The target is an Arm DNA-binding domain-containing protein from Acinetobacter, possibly just one domain of it: MSRAINRLTALKVKNLKFDESTSNKYTDGDGLYLQINKNGSKYWRMDYTNPITKKRNTLALGVYPTIALEQARKRRDEVKLQLAEGKDPASERDSKREQAKLVVYQKVC

The starting binder is a nanobody, numbered sequentially along its chain: DVQLQASGGGSVQAGGSLRLSCVASQNVFSTMVSGWYRQVPGSQRERVALIFHETTSYAGSVEGRFTISRDNAKNSIYLQMNNLKPEDSAVYYCRARDSGDYWGQGTQVTVSS

Here is the predicted structure of the unmutated complex.
């Protein structure tokens, strides 16, 4: 499969540092980017348009290095398919997280 | 400006197989969410299968029987349809969407008992 718009490399992601002179957003493509915070933390984020409301949203896809570049790309691609199905990925993720919390509490108790 | 041409439909007996093809006039399938939809007269088009990069998604009614694939060198996507059932009879359309929204003209699939 062609990956012509995948702009980041694993080496670049590892070596990038916070730089006050830039936006600290490093685009990979299809809405996925790496955000670097002032404290040096690196987050995967994705800009998208909510297919129901038509408003722009941003979705958190994980924290580097726990979530590596290839994993972040898989998450982006799954989100792209959810959007094409008319689903809001933020709403789908929030519902799954709340359900997972309930299951964990039930098992512990 | 982008033209999608679907082909490969036809008539088969239940349990048979067909392979649908969709050729694009430009290289859109490597960069756009692409897939197959189907429509029975009087109903809305329903999603059958989608592909984006290495990720695929299928309607529950076809999962395990249908496989979507892409050949970027040929600007094509395919739908391999195995173990066909009469309820799979429909006009099948290919689609590419993201920055645009392009549809093929459709290809008829008819599955007889």
């Amino acid at each position: 499969m062609s990956r012509a718009i995948n702009r980041l490399t694993a080496l670049k992601v590892k070596n990038l540092k916070f730089d006050e002179s830039t936006s600290n957003k490093y685009t990979d493509g299809d809405g996925l980017y790496l955000q670097i915070n002032k404290n040096g933390s690196k987050y995967w984020r994705m800009d998208y348009t909510n297919p129901i409301t038509k408003k722009r949203n941003t979705l958190a896809l994980g924290v580097y290095p726990t979530i590596a570049l290839e994993q972040a790309r898989k998450r982006r691609d799954e989100v792209k398919l959810q959007l094409a199905e008319g689903k809001d990925p933020a709403s789908e993720r929030d519902s799954k997280r709340e359900q997972a919390k309930l299951v964990v509490y039930q098992k512990v108790c | 400006d982008v033209q999608l041409q679907a082909s490969g439909g036809g008539s088969v007996q239940a349990g048979g197989s067909l392979r649908l093809s969709c050729v694009a006039s430009q290289n859109v399938f490597s960069t756009m969410v692409s897939g197959w939809y189907r429509q029975v007269p009087g109903s809305q088009r329903e999603r059958v299968a989608l592909i984006f990069h290495e990720t695929t998604s299928y309607a529950g009614s076809v999962e395990g029987r249908f496989t979507i694939s892409r050949d970027n060198a040929k600007n094509s996507i395919y739908l391999q349809m195995n173990n066909l059932k009469p309820e799979d009879s429909a006009v099948y359309y290919c689609r590419a969407r993201d920055s645009g929204d392009y549809w093929g003209q459709g290809t008829q699939v008819t599955v007889s008992s």

The site is a helical surface formed by the target's K74, R76, D77, E78, K80, L81, A84 and E85, with loop residues R3, I5 and D30 alongside. All structures and binding outcomes here are computed, not measured. Each variant is built on and compared with the baseline, the best design so far. Replacements are always in the binder.

How does a variant with S30L, T31S, I51H and F52W fare? In CDR1, S30 and T31 make no lasting contact, while in CDR2, I51 grazes the target's L81 and F52 rests against its D77, K80 and L81.

Predicted binding is much weaker, and the model cannot place the binder reliably. Tryptophan may be too bulky here, but any of the replacements could be responsible.

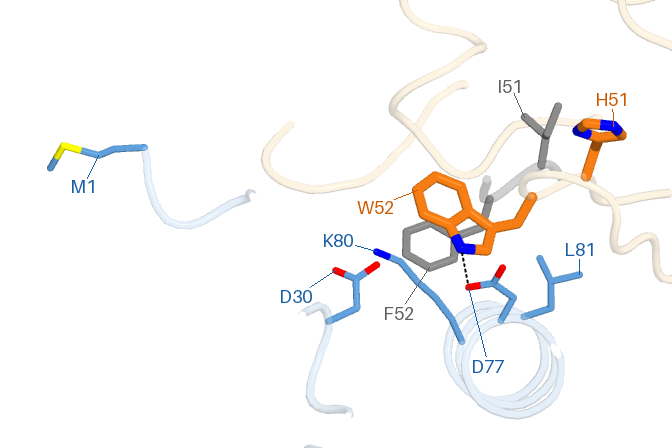
F52W and I51H near the target's D77, K80 and L81, with old side chains gray, new ones orange and target residues blue. Each close-up shows one of several predicted models, with close polar atoms joined by dashes; the text follows the consensus of the predictions, so the two can differ.

What does H53R do, given that this CDR2 histidine lies against the target's D77 and hydrogen-bonds to it?

The result is a predicted loss. Arginine reaches the target's I5 and forms salt bridges with D30 and D77, but also approaches the positive R76, while the binder's V33 loses touch with K80. Those costs may outweigh the new bridges.

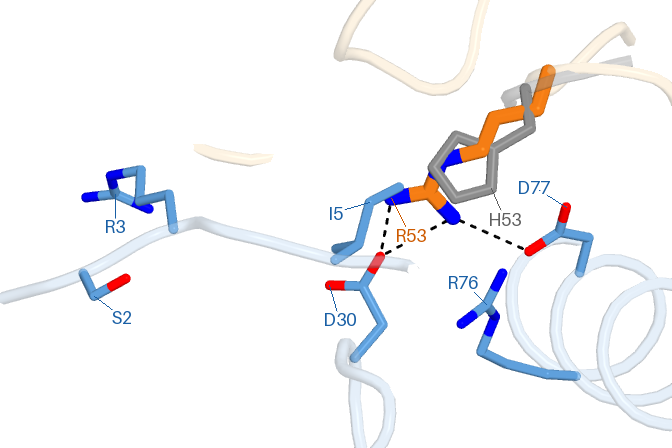
H53R with the target's I5, D30, R76 and D77.

What about S30H, T31R, F52N and H53Y? The CDR1 pair has no steady partner, F52 covers the target's D77, K80 and L81, and H53 bonds to D77.

This variant is far less likely to bind, by the model, and its position is uncertain. Giving up a hydrophobic ring and the histidine together is a plausible cause.

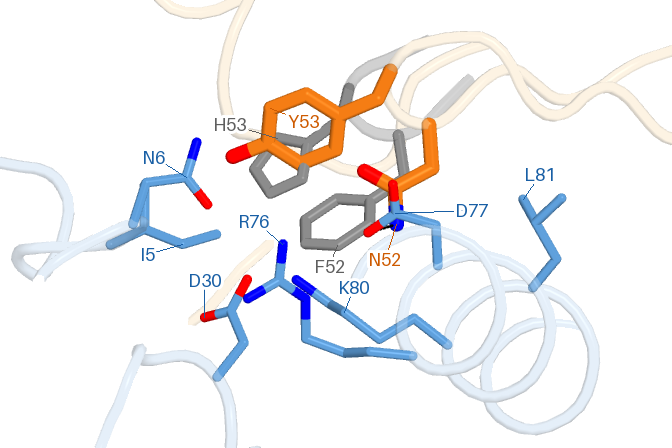
H53Y and F52N with the target's D77, K80 and L81.

How do F52L and R97S fare together? F52 sits on the target's D77, K80 and L81, and R97 in CDR3 lies against A84, hydrogen-bonding to its backbone.

Predicted binding is stronger, and this variant becomes the baseline. Leucine keeps the ring's partners, while serine has no steady contact. The smaller hydrophobic side chain may fit the helix more easily, though either replacement could account for the gain.

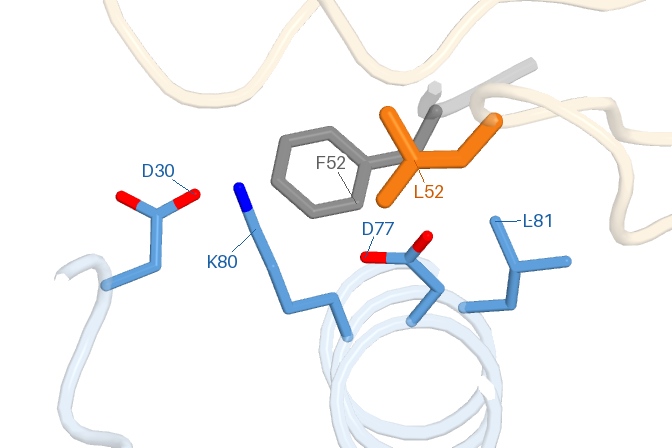
F52L with the target's D77, K80 and L81.

What follows from V33A, L50F, R95Y and D98S? V33 in CDR1 meets the target's L81 and A84, and L50 in CDR2 brushes those and E85. In CDR3, R95 has no steady partner, and D98 forms a salt bridge with the target's K80, near its like-charged D30.

A large predicted loss follows, with no dependable model of the complex. Trimming the valine and removing the aspartate's charge could both matter.

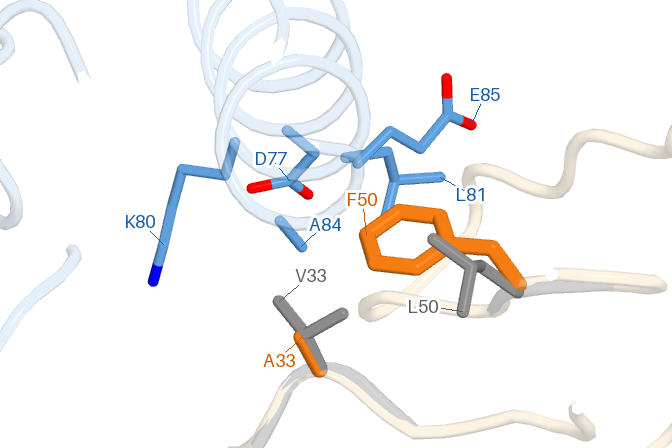
L50F and V33A, overlaid on the baseline's pose, with the target's L81, A84 and E85.

What happens with I51F alone, where the isoleucine only skims the target's L81?

Predicted binding is much weaker, and no convincing arrangement emerges. So light a contact cannot explain this. The position usually faces into a nanobody's core, so a ring might distort CDR2.

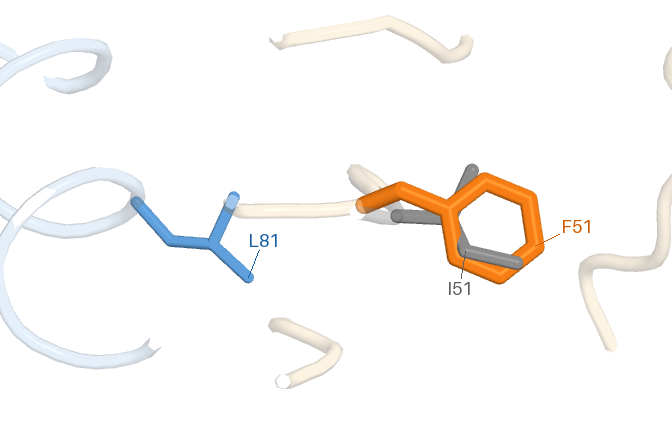
I51F, overlaid on the baseline's pose, with the target's L81.

How does the binder respond to L52Y, T56D, S57Y and D98N? L52 contacts the target's D77, K80 and L81, T56 grazes L81, S57 hydrogen-bonds to E85, and D98 pairs with K80.

By the model, it is far less likely to bind and has no clear placement. The tyrosines may crowd the helix, and neutral asparagine cannot form a salt bridge.

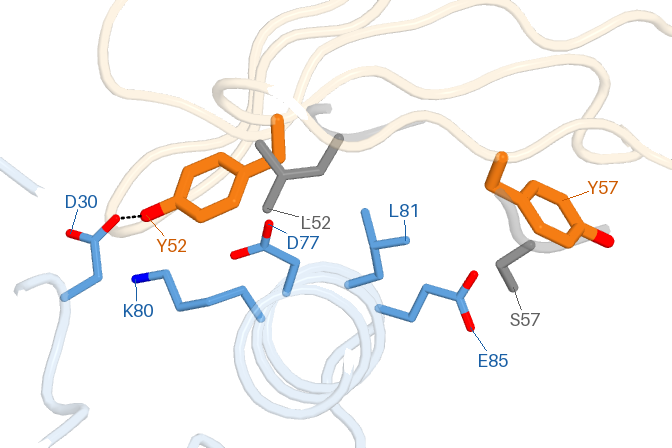
L52Y and S57Y with the target's D77, K80, L81 and E85.

What of I51M, L52T, T56I and R95Y? I51 and T56 lightly touch the target's L81, L52 lies across D77, K80 and L81, and R95 makes no lasting contact.

The predicted loss is large, and the binding geometry is unresolved. Threonine may cover less of the helix than leucine, or methionine may unsettle CDR2.

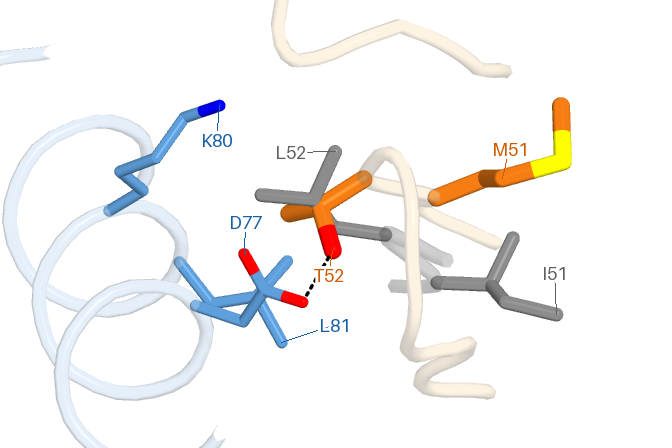
L52T and I51M with the target's D77, K80 and L81.

What does H53R do on the baseline carrying L52 and S97, where histidine still touches and hydrogen-bonds to the target's D77?

This time it brings a predicted gain and is carried forward. Arginine again meets the target's I5 and bridges D30 and D77 near R76, but the binder's V33 now holds its contact with K80. Perhaps the smaller neighbor at 52 leaves room, although position 97 also differs. The same replacement can hurt in one background and help in another.

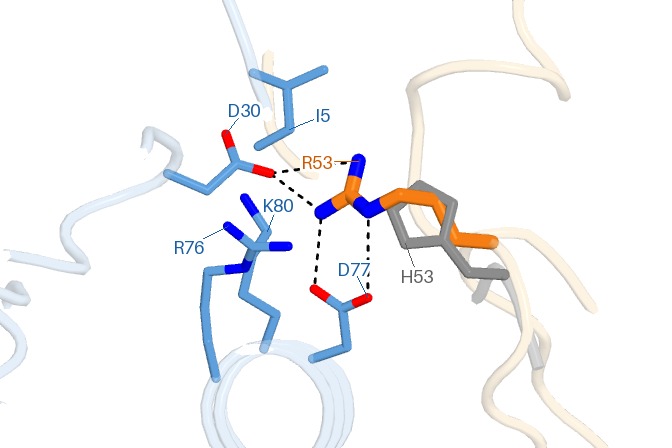
H53R with the target's I5, D30, R76, D77 and K80.

How do L50I and D98Y compare, when L50 rests on the target's L81 and E85, and D98 bridges to K80 near D30?

Predicted binding is weaker. Isoleucine keeps leucine's partners, but tyrosine finds none. The target's E85 trades its salt bridge with the binder's framework R47 for one with R95 and a hydrogen bond with Y37. Losing the K80 bridge is a likely cost, though it is not isolated.

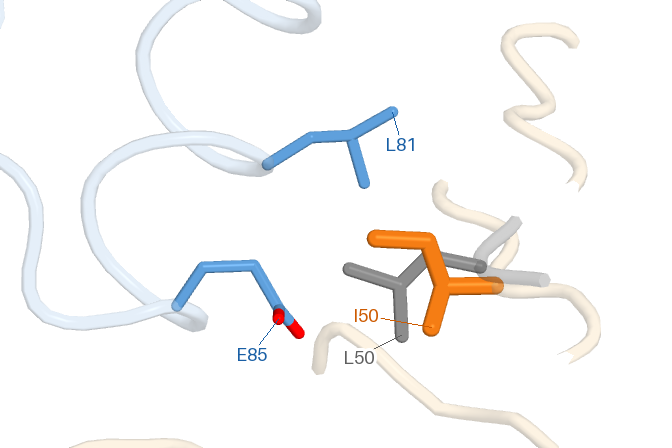
L50I with the target's L81 and E85.

What comes of V33I and L52F? V33 touches the target's K80, L81 and A84, and L52 touches D77 and K80.

The variant is much less likely to bind, by the model. Phenylalanine adds contact with L81, while isoleucine loses K80. Two enlarged side chains may compete for the same stretch of helix.

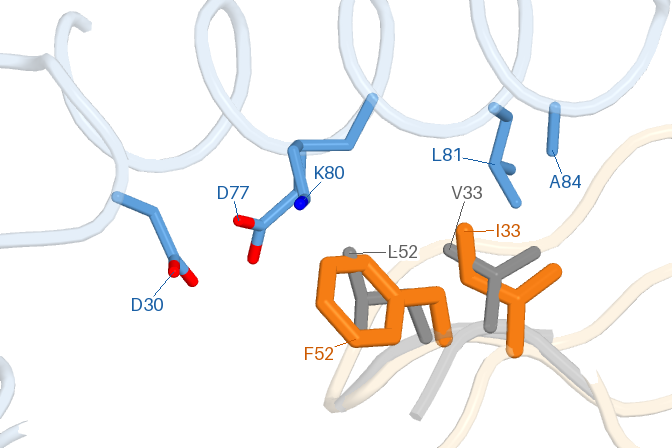
L52F and V33I with the target's D77, K80, L81 and A84.

How do V33I, I51D, R53Q and D98E fare? V33 meets the target's K80, L81 and A84, I51 skims L81, R53 reaches I5 and bridges D30 and D77, and D98 pairs with K80.

Predicted binding falls sharply, with no trustworthy placement. Glutamine lacks the charge for those bridges, and aspartate at 51 may bury a charge in the binder's core.

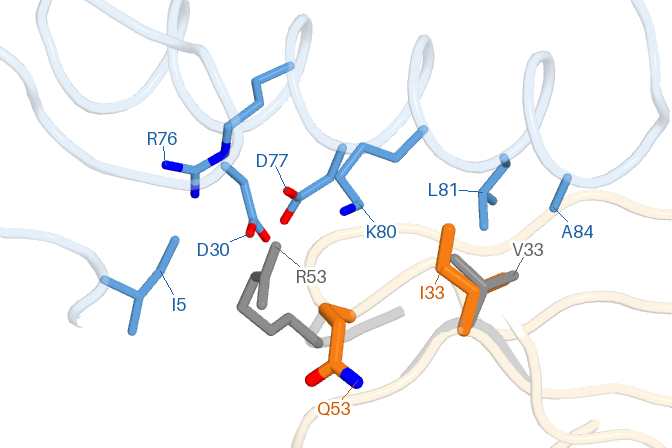
R53Q and V33I, overlaid on the baseline's pose, with the target's D30, D77, K80 and L81.

What is the effect of T56D and R95E, where T56 just reaches the target's L81 and R95 just reaches A84?

It is a predicted loss. Aspartate still grazes L81, glutamate has no steady partner, and the binder's L50 slips off L81. Added negative charge may be unwelcome near the target's acidic E78 and E85.

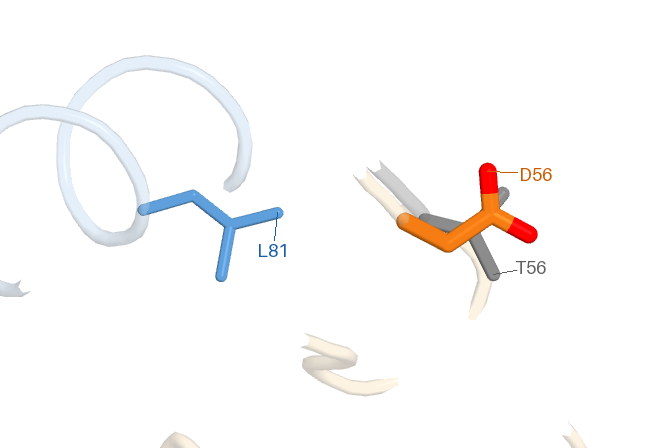
T56D with the target's L81.

What does T55N do in CDR2, where threonine lies against the target's D77 and E78?

Predicted binding is much weaker. Asparagine settles on the target's L81 instead, and the binder's V33 and L50 both lose their hold on that leucine. A polar amide seems a poor substitute for threonine's compact, branched shape.

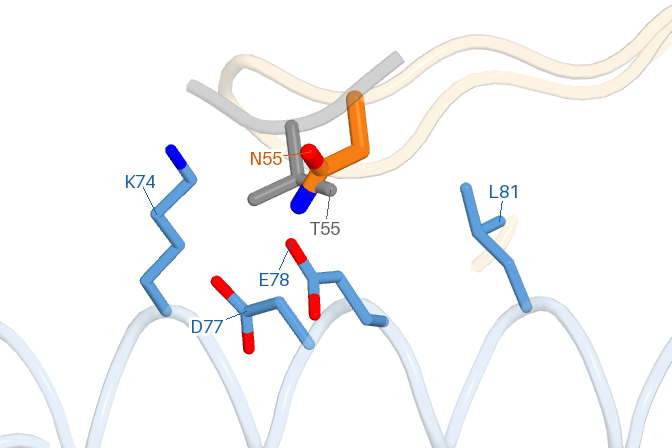
T55N with the target's D77, E78 and L81.

How about V33I with R53K? V33 contacts the target's K80, L81 and A84, while R53 touches I5 and bridges D30 and D77 near R76.

The model makes binding far less likely. Isoleucine keeps valine's partners, but lysine merely brushes D77. Arginine's broad guanidinium group can probably span both aspartates as lysine's amine cannot, though V33I may share the blame.

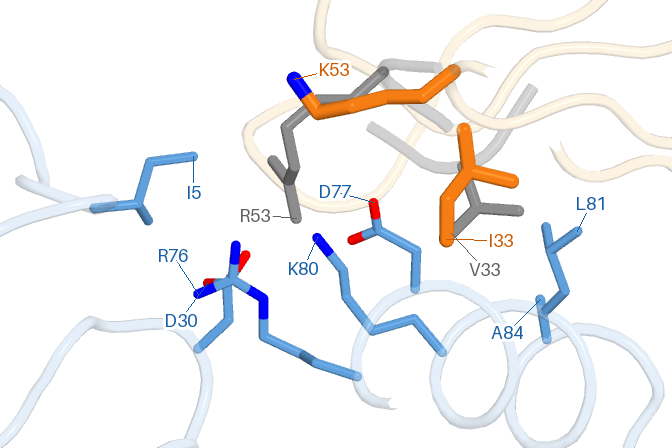
R53K and V33I with the target's D30, D77, K80 and L81.

What results from V28I, T31N, T55V and S97I? V28 and T31 in CDR1 have no steady partners, T55 sits on the target's D77 and E78, and S97 grazes A84.

Predicted binding is stronger, and all four replacements enter the baseline. Valine adds the target's K74 and L81 to threonine's contacts, although the binder's L50 eases off L81. N31 skims the target's I5, I97 skims A84, and I28 stays clear. Valine's similar shape and extra nonpolar surface are a plausible source of the gain, but it is not tested alone.

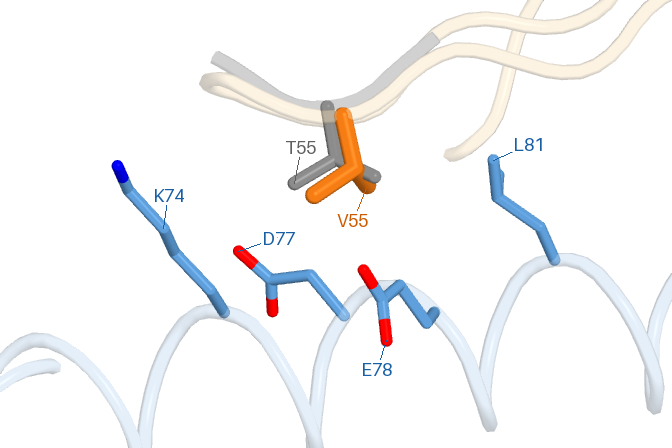
T55V with the target's K74, D77, E78 and L81.

What happens with L50W and R53N? L50 brushes the target's L81, A84 and E85, and R53 touches I5 and bridges D30 and D77, close to R76 and K80.

The predicted loss is large. Tryptophan presses more fully on leucine's partners, but asparagine only touches and hydrogen-bonds to D77, and the binder's V33 loses K80. The extra packing apparently cannot make up for the lost salt bridges, and the ring itself may shift the fit.

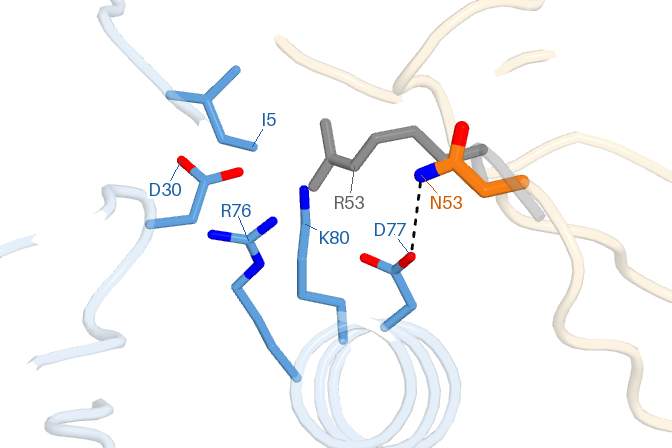
R53N with the target's I5, D30 and D77.

How does L52H fare, replacing the leucine that lies across the target's D77, K80 and L81?

Predicted binding is much weaker. Histidine keeps the same partners, and the binder's R53 even moves away from the like-charged K80, so the contacts do not explain the loss. A flat, polar ring may suit this patch less well than leucine.

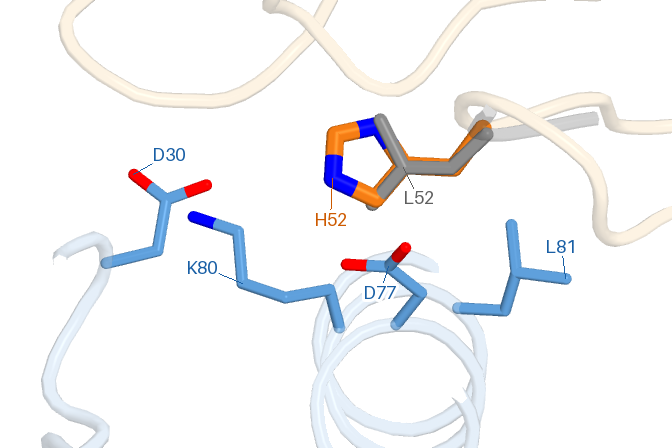
L52H with the target's D77, K80 and L81.

The best design overall carries V28I, T31N, F52L, H53R, T55V and R97I. Its interface is modeled with confidence, and its predicted binding is far stronger than the starting nanobody's: DVQLQASGGGSVQAGGSLRLSCVASQNIFSNMVSGWYRQVPGSQRERVALILREVTSYAGSVEGRFTISRDNAKNSIYLQMNNLKPEDSAVYYCRAIDSGDYWGQGTQVTVSS

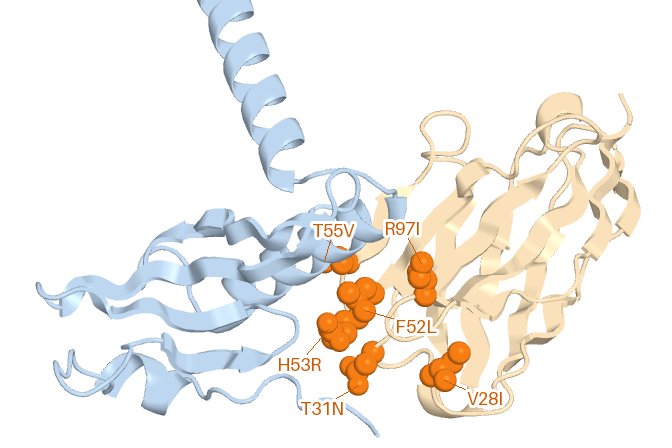
The final complex, with the target pale blue, the binder pale orange and side chains that differ from the start as orange spheres.

The predictions favor modestly sized hydrophobic side chains around the target's L81: binder V33 toward K80 and A84, L52 across D77 and K80, and V55 toward K74 and E78. Polar contacts surround this patch. The binder's R53 bridges the target's D30 and D77, an advantage seen once L52 and S97 are in place. Binder D98 pairs with the target's R3 and K80, while R47 and S57 hold E85.

The predictions disfavor phenylalanine at binder position 51, histidine at 52 and asparagine at 55, each costly alone. Evidence from combined replacements, which is less certain, also argues against resizing V33, putting large rings at 50 or 52, exchanging R53 even for lysine, removing D98's charge, and adding acids at 56 and 95.